# Mutating a minibinder against Imperialibacter arsenate reductase

The target is arsenate reductase from Imperialibacter: MIEGGSSEMIFVYNSKRDLDKQALAYISVFSDKIVKLDVQSSVLERSFLVDLSSRLGVGYQDLVDHECEQLKSQEYYLHLSTPKQYIDLIVKHPDYLKTPVLIYGDKAHFISKETDLLQLSFL

The starting minibinder is: NSAGDLSLEELEEIIRNINPEDDERLRKLQEQYRQAVEQGNTEHRVFVLLILRKYLRRRRRARARQ

Computed backbone of the complex, before any changes:
């Protein structure tokens, strides 16, 4: 469930990551109406993750932070293959969600580097 | 000229001379600019200037609609 006022931005981020915090600071230049969801302190519902996948236009595998060293060290990581497994993983460990994600309107966008913000036309 | 045509040099002149009382968002950008200069971080300094350019374009468009 991702609902806000019609021009509201939702920023899903990991407060332990410098890129995420820096991106938030710059996005805040463009909007006073940012809903901030820190995966370190948030509960992410299954319906939210399903909706996020749809807005991003990606499968559930692509919601996972495959560069997270803690996740990669888990024996089960090599055996993840089903949609349910990916969703269950992120519900159990919200900090394994690939971040940051900026949600605006009916779409969402991964921010892989600061310069990605320059390309977003709605900012 | 339009904000989209501003050179990095022109953007630096603007950001150094911002009146922080006029626009809270420009005040925040000026703070980030000063930190980048203080730290000698050229990549962040240029990035802040490019964000400033983007913001000025957006602000000009919003004011034209009033």
């Amino acid at each position: 469930m991702i609902e806000g006022g019609s021009s509201e931005m939702i920023f899903v981020y990991n407060s332990k990551r410098d890129l995420d915090k820096q991106a938030l600071a710059y996005i805040s230049v463009f909007s006073d109406k940012i809903v901030k969801l820190d995966v370190q302190s948030s509960v992410l519902e299954r319906s939210f993750l399903v909706d996020l996948s749809s807005r991003l236009g990606v499968g559930y595998q692509d919601l996972v932070d495959h560069e997270c060293e803690q996740l990669k060290s888990q024996e089960y990581y090599l055996h993840l293959s089903t949609p349910k497994q990916y969703i269950d993983l992120i519900v159990k460990h919200p900090d394994y969600l690939k971040t940051p994600v900026l949600i605006y309107g009916d779409k969402a966008h991964f921010i892989s580097k600061e310069t990605d913000l320059l390309q977003l036309s709605f900012l | 000229n339009s904000a989209g045509d501003l050179s990095l040099e022109e953007l630096e002149e603007i950001i150094r001379n911002i009146n922080p009382e006029d626009d809270e968002r420009l005040r925040k950008l000026q703070e980030q600019y000063r930190q980048a200069v203080e730290q000698g971080n050229t990549e962040h300094r240029v990035f802040v200037l490019l964000i400033l350019r983007k913001y000025l374009r957006r602000r000009r468009r919003a004011r034209a609609r009033q």

All structures and binding effects here are computed, and would need to be checked by experiment.

## The helix 2 side of the interface

The first variant, Gln32Phe, is predicted to strengthen binding. The starting binder has no reliable position on the target, whereas this one docks with Phe32, on helix 2, against target Ala25 and Tyr26. An aromatic ring probably covers that methyl group and neighboring ring better than a polar amide can. This becomes the baseline, the design on which further mutations are made.

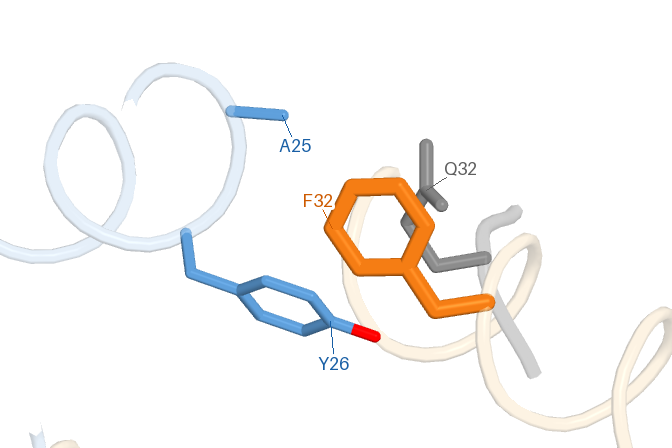
Gln32Phe, with the old side chain in gray, the new one in orange, and target Ala25 and Tyr26 in blue. Here and below, any dashes link polar atoms that lie close in one sampled model; the discussion ignores those that don't recur across predictions.

With Phe32Val + Tyr55Asp + Arg58Met, computed binding goes down sharply. Besides the new ring, the binder gives up two helix 3 residues: Tyr55, which rests on target Val29, and Arg58, which lies against target Phe30 and hydrogen-bonds to its backbone. No convincing complex remains, and the three effects cannot be separated.

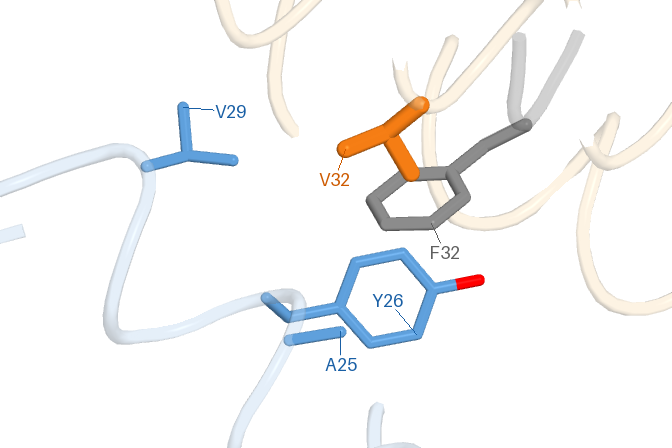
Phe32Val, shown with target Ala25, Tyr26 and Val29.

Arg25Glu + Phe47Leu + Val48Met is predicted to bind much more weakly. In the baseline, Arg25 on helix 2 forms a salt bridge with target Asp32 and a hydrogen bond to the backbone of target Val29. On helix 3, Phe47 sits among target Tyr26, Glu114, Thr115 and Leu118, and Val48 meets the same tyrosine. Putting an acid opposite an acid while shrinking Phe47 could explain why the variant no longer docks reliably.

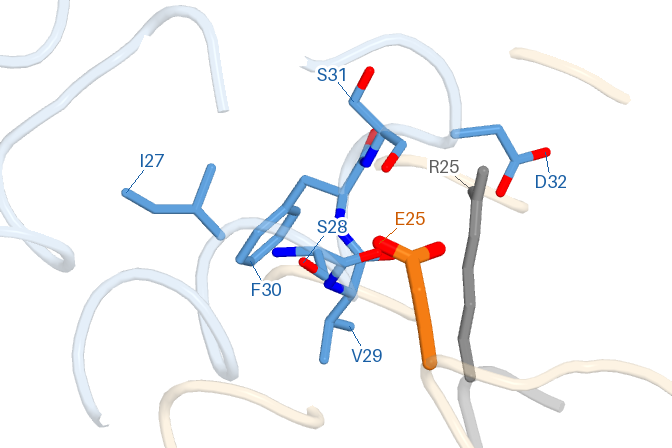
Arg25Glu, overlaid on the baseline's pose beside target Ile27 through Asp32.

For Arg25Met + Phe32Leu + Arg61Phe, predicted affinity decreases steeply, and the binder's placement becomes uncertain. Methionine cannot reproduce the charge pairing with target Asp32, and leucine offers target Tyr26 no flat ring. Binder Arg61, on helix 3, has no lasting contact to lose, so the other two mutations are the likelier causes.

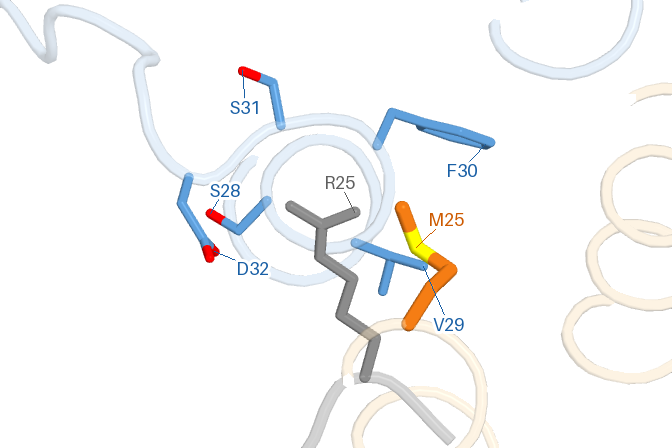
Arg25Met, shown with target Ser28 through Asp32.

## Helix 3 and the target's hydrophobic patch

Glu31Asp + His44Arg + Ile51Met is predicted to bind more tightly. On helix 3, Arg44 keeps the histidine's hydrogen bond to target Tyr26 and adds a salt bridge with target Glu114. Met51 covers target Tyr26, Phe30 and Leu118 as isoleucine does, while binder position 31 stays out of the interface. Binder Val48 and Tyr55 lose their packing against target Tyr26 and Val29, respectively. The added charge pair is a plausible source of the gain, though it is not tested alone. All three mutations join the baseline.

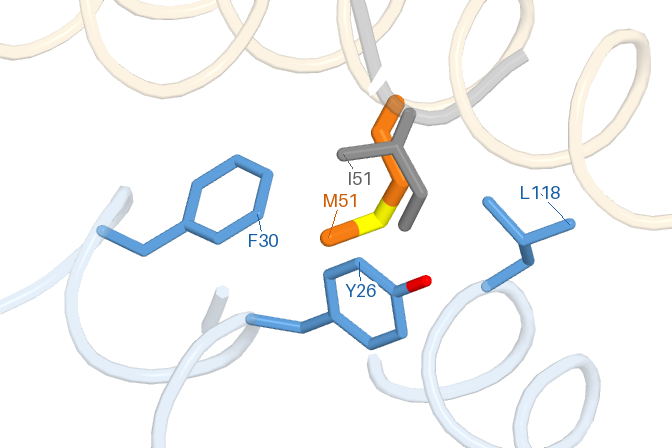
Ile51Met, shown with target Tyr26, Phe30 and Leu118.

Phe32His + Met51Ile is predicted to be very harmful. Phe32 now spans target Ala25, Tyr26 and Val29, but the smaller, more polar histidine reaches only Tyr26. Ile51 keeps target Phe30 and Leu118 and loses Tyr26. New packing by binder Val48, Lys54 and Tyr55 does not compensate. Since isoleucine does reach the tyrosine in the earlier baseline, its fit seems to depend on its neighbors.

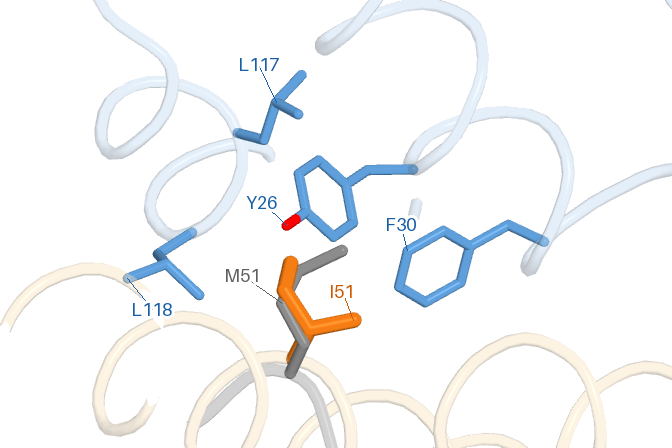
Met51Ile, shown with target Tyr26, Phe30, Leu117 and Leu118.

Arg44Asp + Phe47Tyr + Met51Ile is predicted to weaken binding greatly, leaving no well-defined complex. Aspartate would turn the attraction to target Glu114 into repulsion. Tyr47 also adds a hydroxyl that may be costly to bury near target Leu118, and the change at binder position 51 could disturb packing on the same patch.

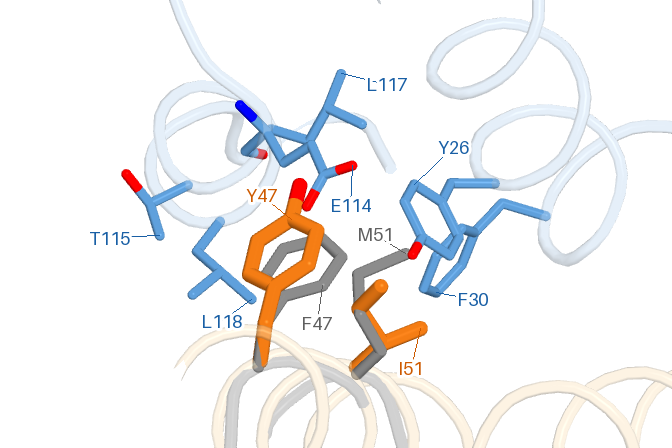
Phe47Tyr and Met51Ile, overlaid on the baseline's pose with target Tyr26, Phe30, Glu114 and Leu118.

Next comes Arg44Asn + Phe47Ser + Lys54Met, and computed binding goes far down. Baseline Lys54, on helix 3, uses both parts of its side chain: the carbon stem lies against target Phe30 and Leu123, and the amine hydrogen-bonds to the backbone of target Leu120. Methionine can mimic only the stem. The binder also loses the charge at 44 and the ring at 47, and finds no dependable docking position.

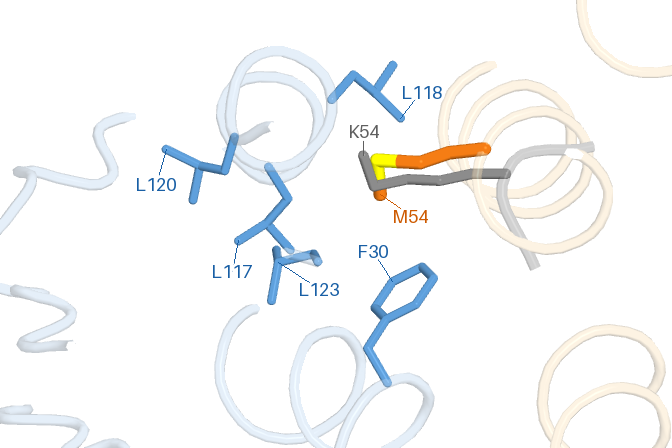
Lys54Met, shown with target Phe30, Leu118, Leu120 and Leu123.

Phe32Val + Lys54Arg + Arg58Val is predicted to bind far more weakly, with no settled orientation. Val32 is probably too short to span target Ala25, Tyr26 and Val29, and the Val58 side chain cannot hydrogen-bond to the backbone of target Phe30. Arg54 preserves the charge, but its broader tip may fit poorly where lysine sits.

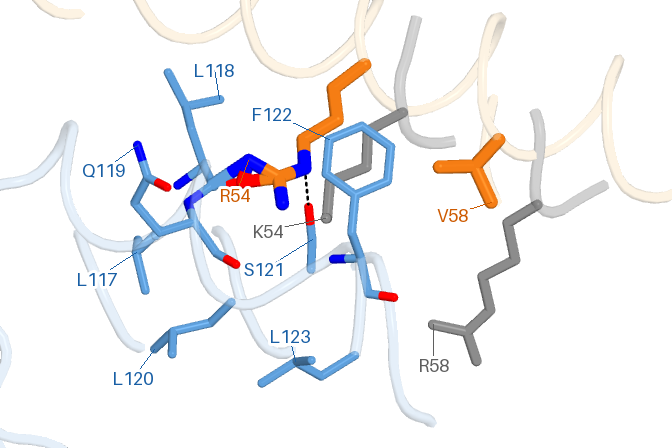
Lys54Arg and Arg58Val, shown with target Leu117 through Leu123.

With Arg25Val + Leu29Phe + Arg58Val, predicted affinity decreases greatly and the complex is poorly defined. The valines remove hydrogen bonds to the target backbone at Val29 and Phe30, along with the salt bridge to target Asp32. Binder Leu29, on helix 2, already touches target Val29, so a bulkier ring there may add crowding.

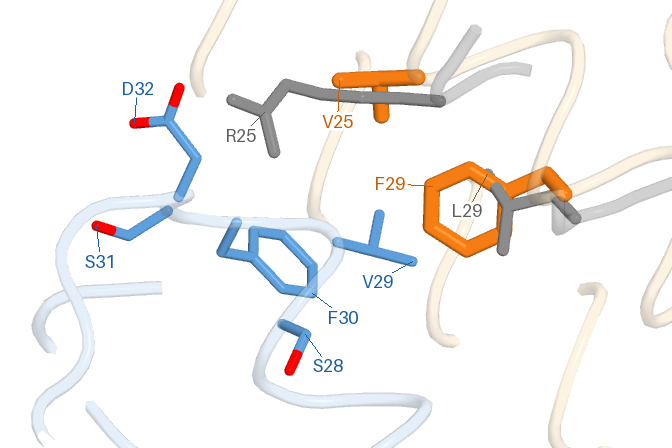
Arg25Val and Leu29Phe, shown with target Ser28 through Asp32.

## Around target Tyr26 and Ser28

Lys28Arg + Phe32Ser + Leu50Phe is predicted to weaken binding. On helix 2, Lys28 only grazes target Ser28 and Val29, while arginine hydrogen-bonds to the Ser28 backbone. Ser32 trades the ring's packing for a hydrogen bond to target Tyr26, and binder Arg44 loses its own bond to that residue. Phe50, on helix 3, meets target Leu118 just as leucine does. The binder can thus dock without Phe32, but the new polar contacts apparently do not repay what is lost.

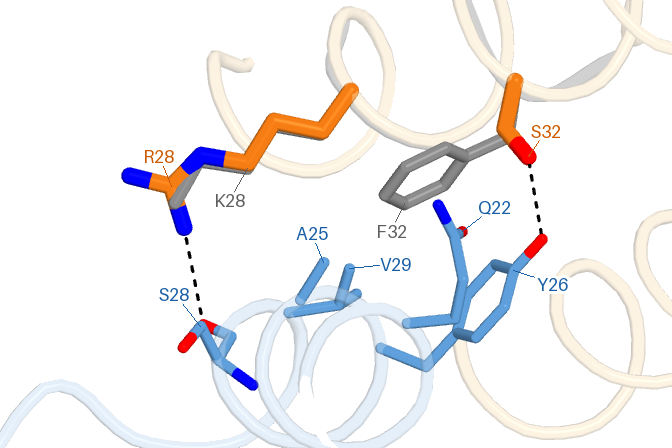
Phe32Ser and Lys28Arg, shown with target Ala25, Tyr26, Ser28 and Val29.

Arg44Tyr + Val48Ile sends computed binding sharply down. Tyr44 touches and hydrogen-bonds to target Glu114, but the salt bridge and the bond to target Tyr26 are both gone. Binder position 48 only brushes that tyrosine with either side chain, which points to the loss of arginine as the main cost.

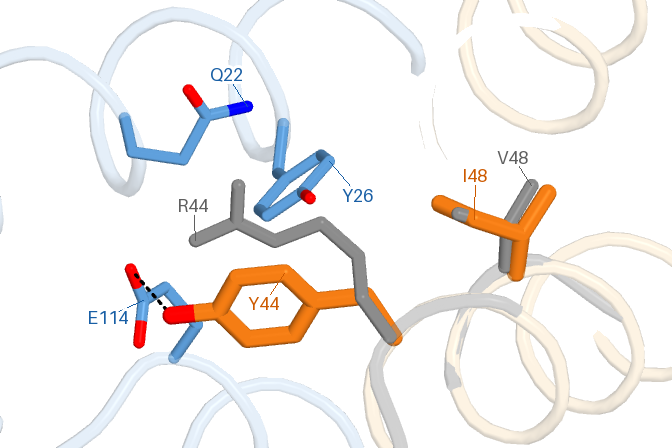
Arg44Tyr and Val48Ile, shown with target Gln22, Tyr26 and Glu114.

Lys28Arg alone leaves predicted affinity about the same. Arginine again replaces a glancing contact with a hydrogen bond to the backbone of target Ser28. Such a bond may gain little because water can satisfy the same groups. The baseline keeps lysine.

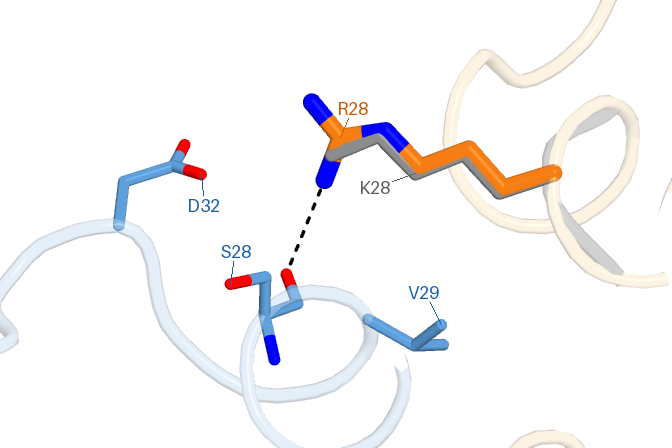
Lys28Arg, shown with target Ser28, Val29 and Asp32.

Phe32Ile + Tyr55Met is predicted to be strongly harmful, and no trustworthy docking emerges. Binder Tyr55 makes only marginal contact with target Phe30 at this stage, so suspicion falls on Phe32Ile. Isoleucine is hydrophobic too, but its branched shape may be a poor substitute for a ring against target Ala25 and Tyr26.

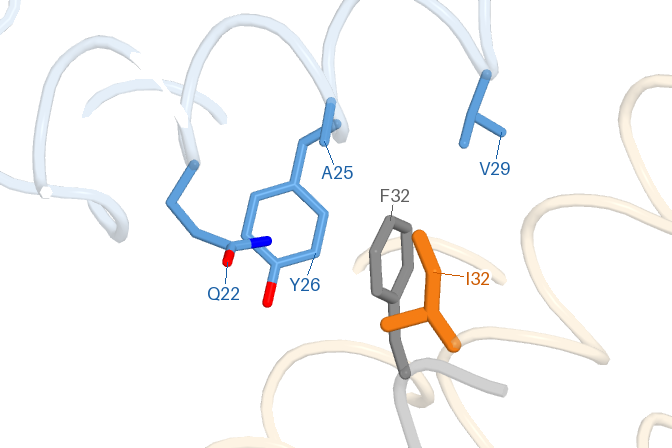
Phe32Ile, shown with target Gln22, Ala25, Tyr26 and Val29.

## The polar rim and the surfaces beyond it

Arg25Leu + Arg44Tyr is predicted to bind much more weakly. Neither replacement is charged, so the salt bridges to target Asp32 and Glu114 disappear together. The binder has no clear placement without them, suggesting that these pairs help orient its hydrophobic face.

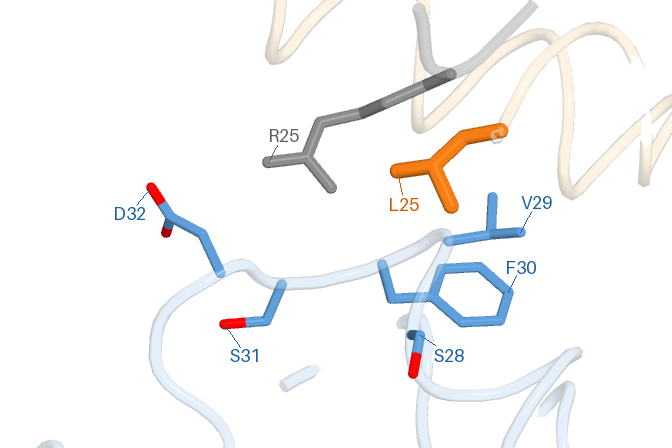
Arg25Leu, shown with target Ser28 through Asp32.

For Val48Ile + Arg65Ala, predicted affinity increases. Ile48 lacks even valine's faint contact with target Tyr26, and position 65, at the end of helix 3, has no consistent contact before or after. The contacts do not explain this gain. Both mutations are carried forward, and the result adds to the case against Arg44Tyr in its earlier pairing with Val48Ile.

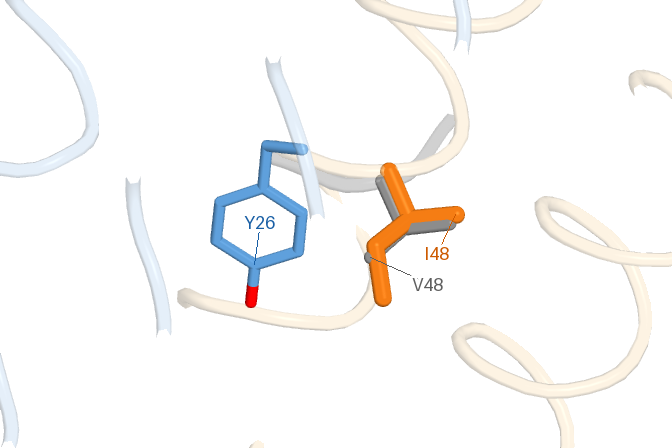
Val48Ile, shown with target Tyr26.

Arg25Ala + Arg44Lys + Lys54Arg is predicted to weaken binding severely. The binder shifts to a different arrangement, where none of these positions holds a contact. It loses both salt bridges, as well as the hydrogen bonds from Lys54 to the target backbone at Leu118 and Leu120. Keeping positive charge at 44 and 54 is evidently not enough, at least once Arg25 is gone.

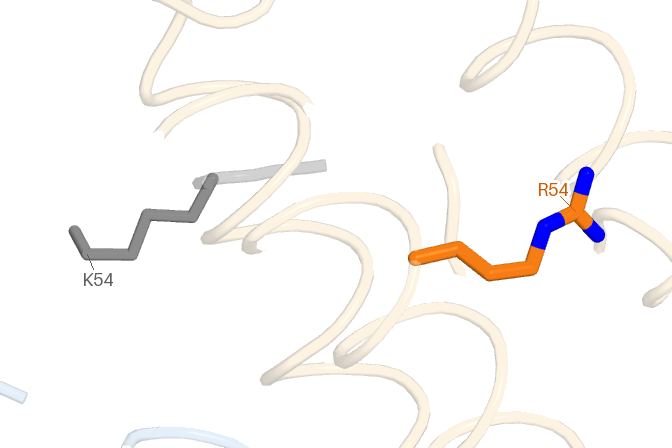
Lys54Arg, with the old binder overlaid on the new pose and no target residue near enough to draw.

With Glu9Asp + Glu24Pro + Thr42Glu, computed binding goes up. These positions lie on helices 1, 2 and 3, respectively, and none engages the target steadily with either side chain. Proline and glutamate can both suit the start of a helix, so an effect on the binder's own fold is conceivable, but the contacts offer no explanation. The baseline takes all three.

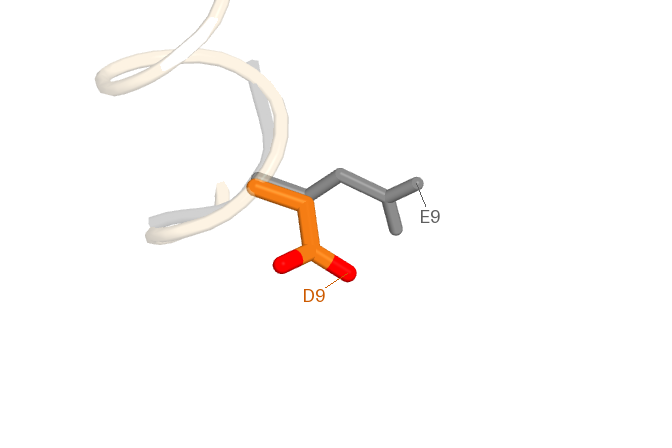
Glu9Asp, with no target residue near enough to draw.

Ile15Val + Asp22Glu + Arg58Ala is predicted to be harmless, with binding essentially unchanged. Binder positions 15, on helix 1, and 22, in a loop, remain outside the interface. Ala58 gives up packing against target Phe30 and Leu123 and the hydrogen bond to the Phe30 backbone. Unless the other mutations compensate, Arg58 matters less than its contacts suggest, and the earlier losses involving it probably owe more to the accompanying changes. The variant is not adopted.

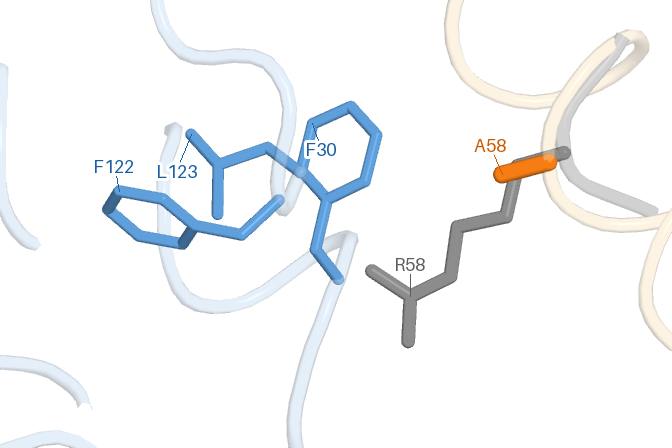
Arg58Ala, shown with target Phe30, Phe122 and Leu123.

## The interface as a whole

The best design carries Glu9Asp + Glu24Pro + Glu31Asp + Gln32Phe + Thr42Glu + His44Arg + Val48Ile + Ile51Met + Arg65Ala. It is predicted to bind far more tightly than the start, through a confidently modelled interface.

Its sequence is: NSAGDLSLDELEEIIRNINPEDDPRLRKLQDFYRQAVEQGNEERRVFILLMLRKYLRRRRRARAAQ

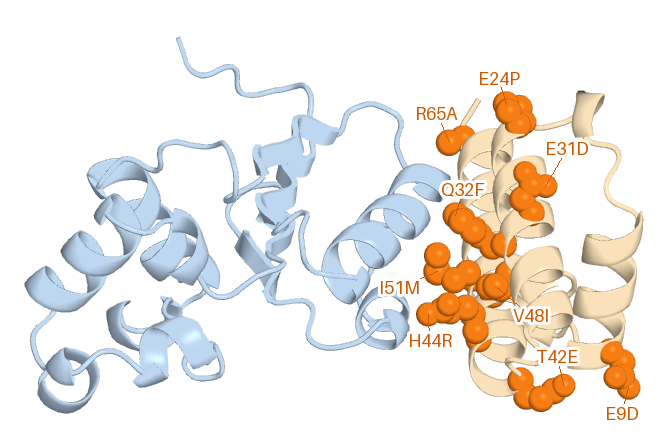
The final complex, with the target in pale blue, the binder in pale orange, and side chains that differ from the start as orange spheres.

The predictions favor a hydrophobic center covering target Ala25, Tyr26, Val29, Phe30 and Leu118. On the binder, that means phenylalanine at 32, the only mutation that improves predicted binding on its own, together with phenylalanine at 47 and a flexible nonpolar side chain such as methionine at 51. Binder Leu29, Leu50 and Tyr55 complete the packing.

Around that center, they favor long, positively charged hydrogen-bond donors: Arg25 for target Asp32 and the nearby backbone, Arg44 for target Glu114 and Tyr26, and Lys54 for the target backbone at Leu118 and Leu120. Binder positions 28 and 58 also reach the target backbone but appear more tolerant, and positions outside the interface are worth exploring.

The predictions disfavor smaller or more polar residues at binder positions 32 and 47, and replacing the arginines at 25 and 44 with neutral or acidic ones. Even swapping lysine and arginine at 44 or 54 should not be assumed safe. Most of these preferences come from combined mutations, so the overall pattern of an aromatic center flanked by complementary charges is better supported than any single substitution rule.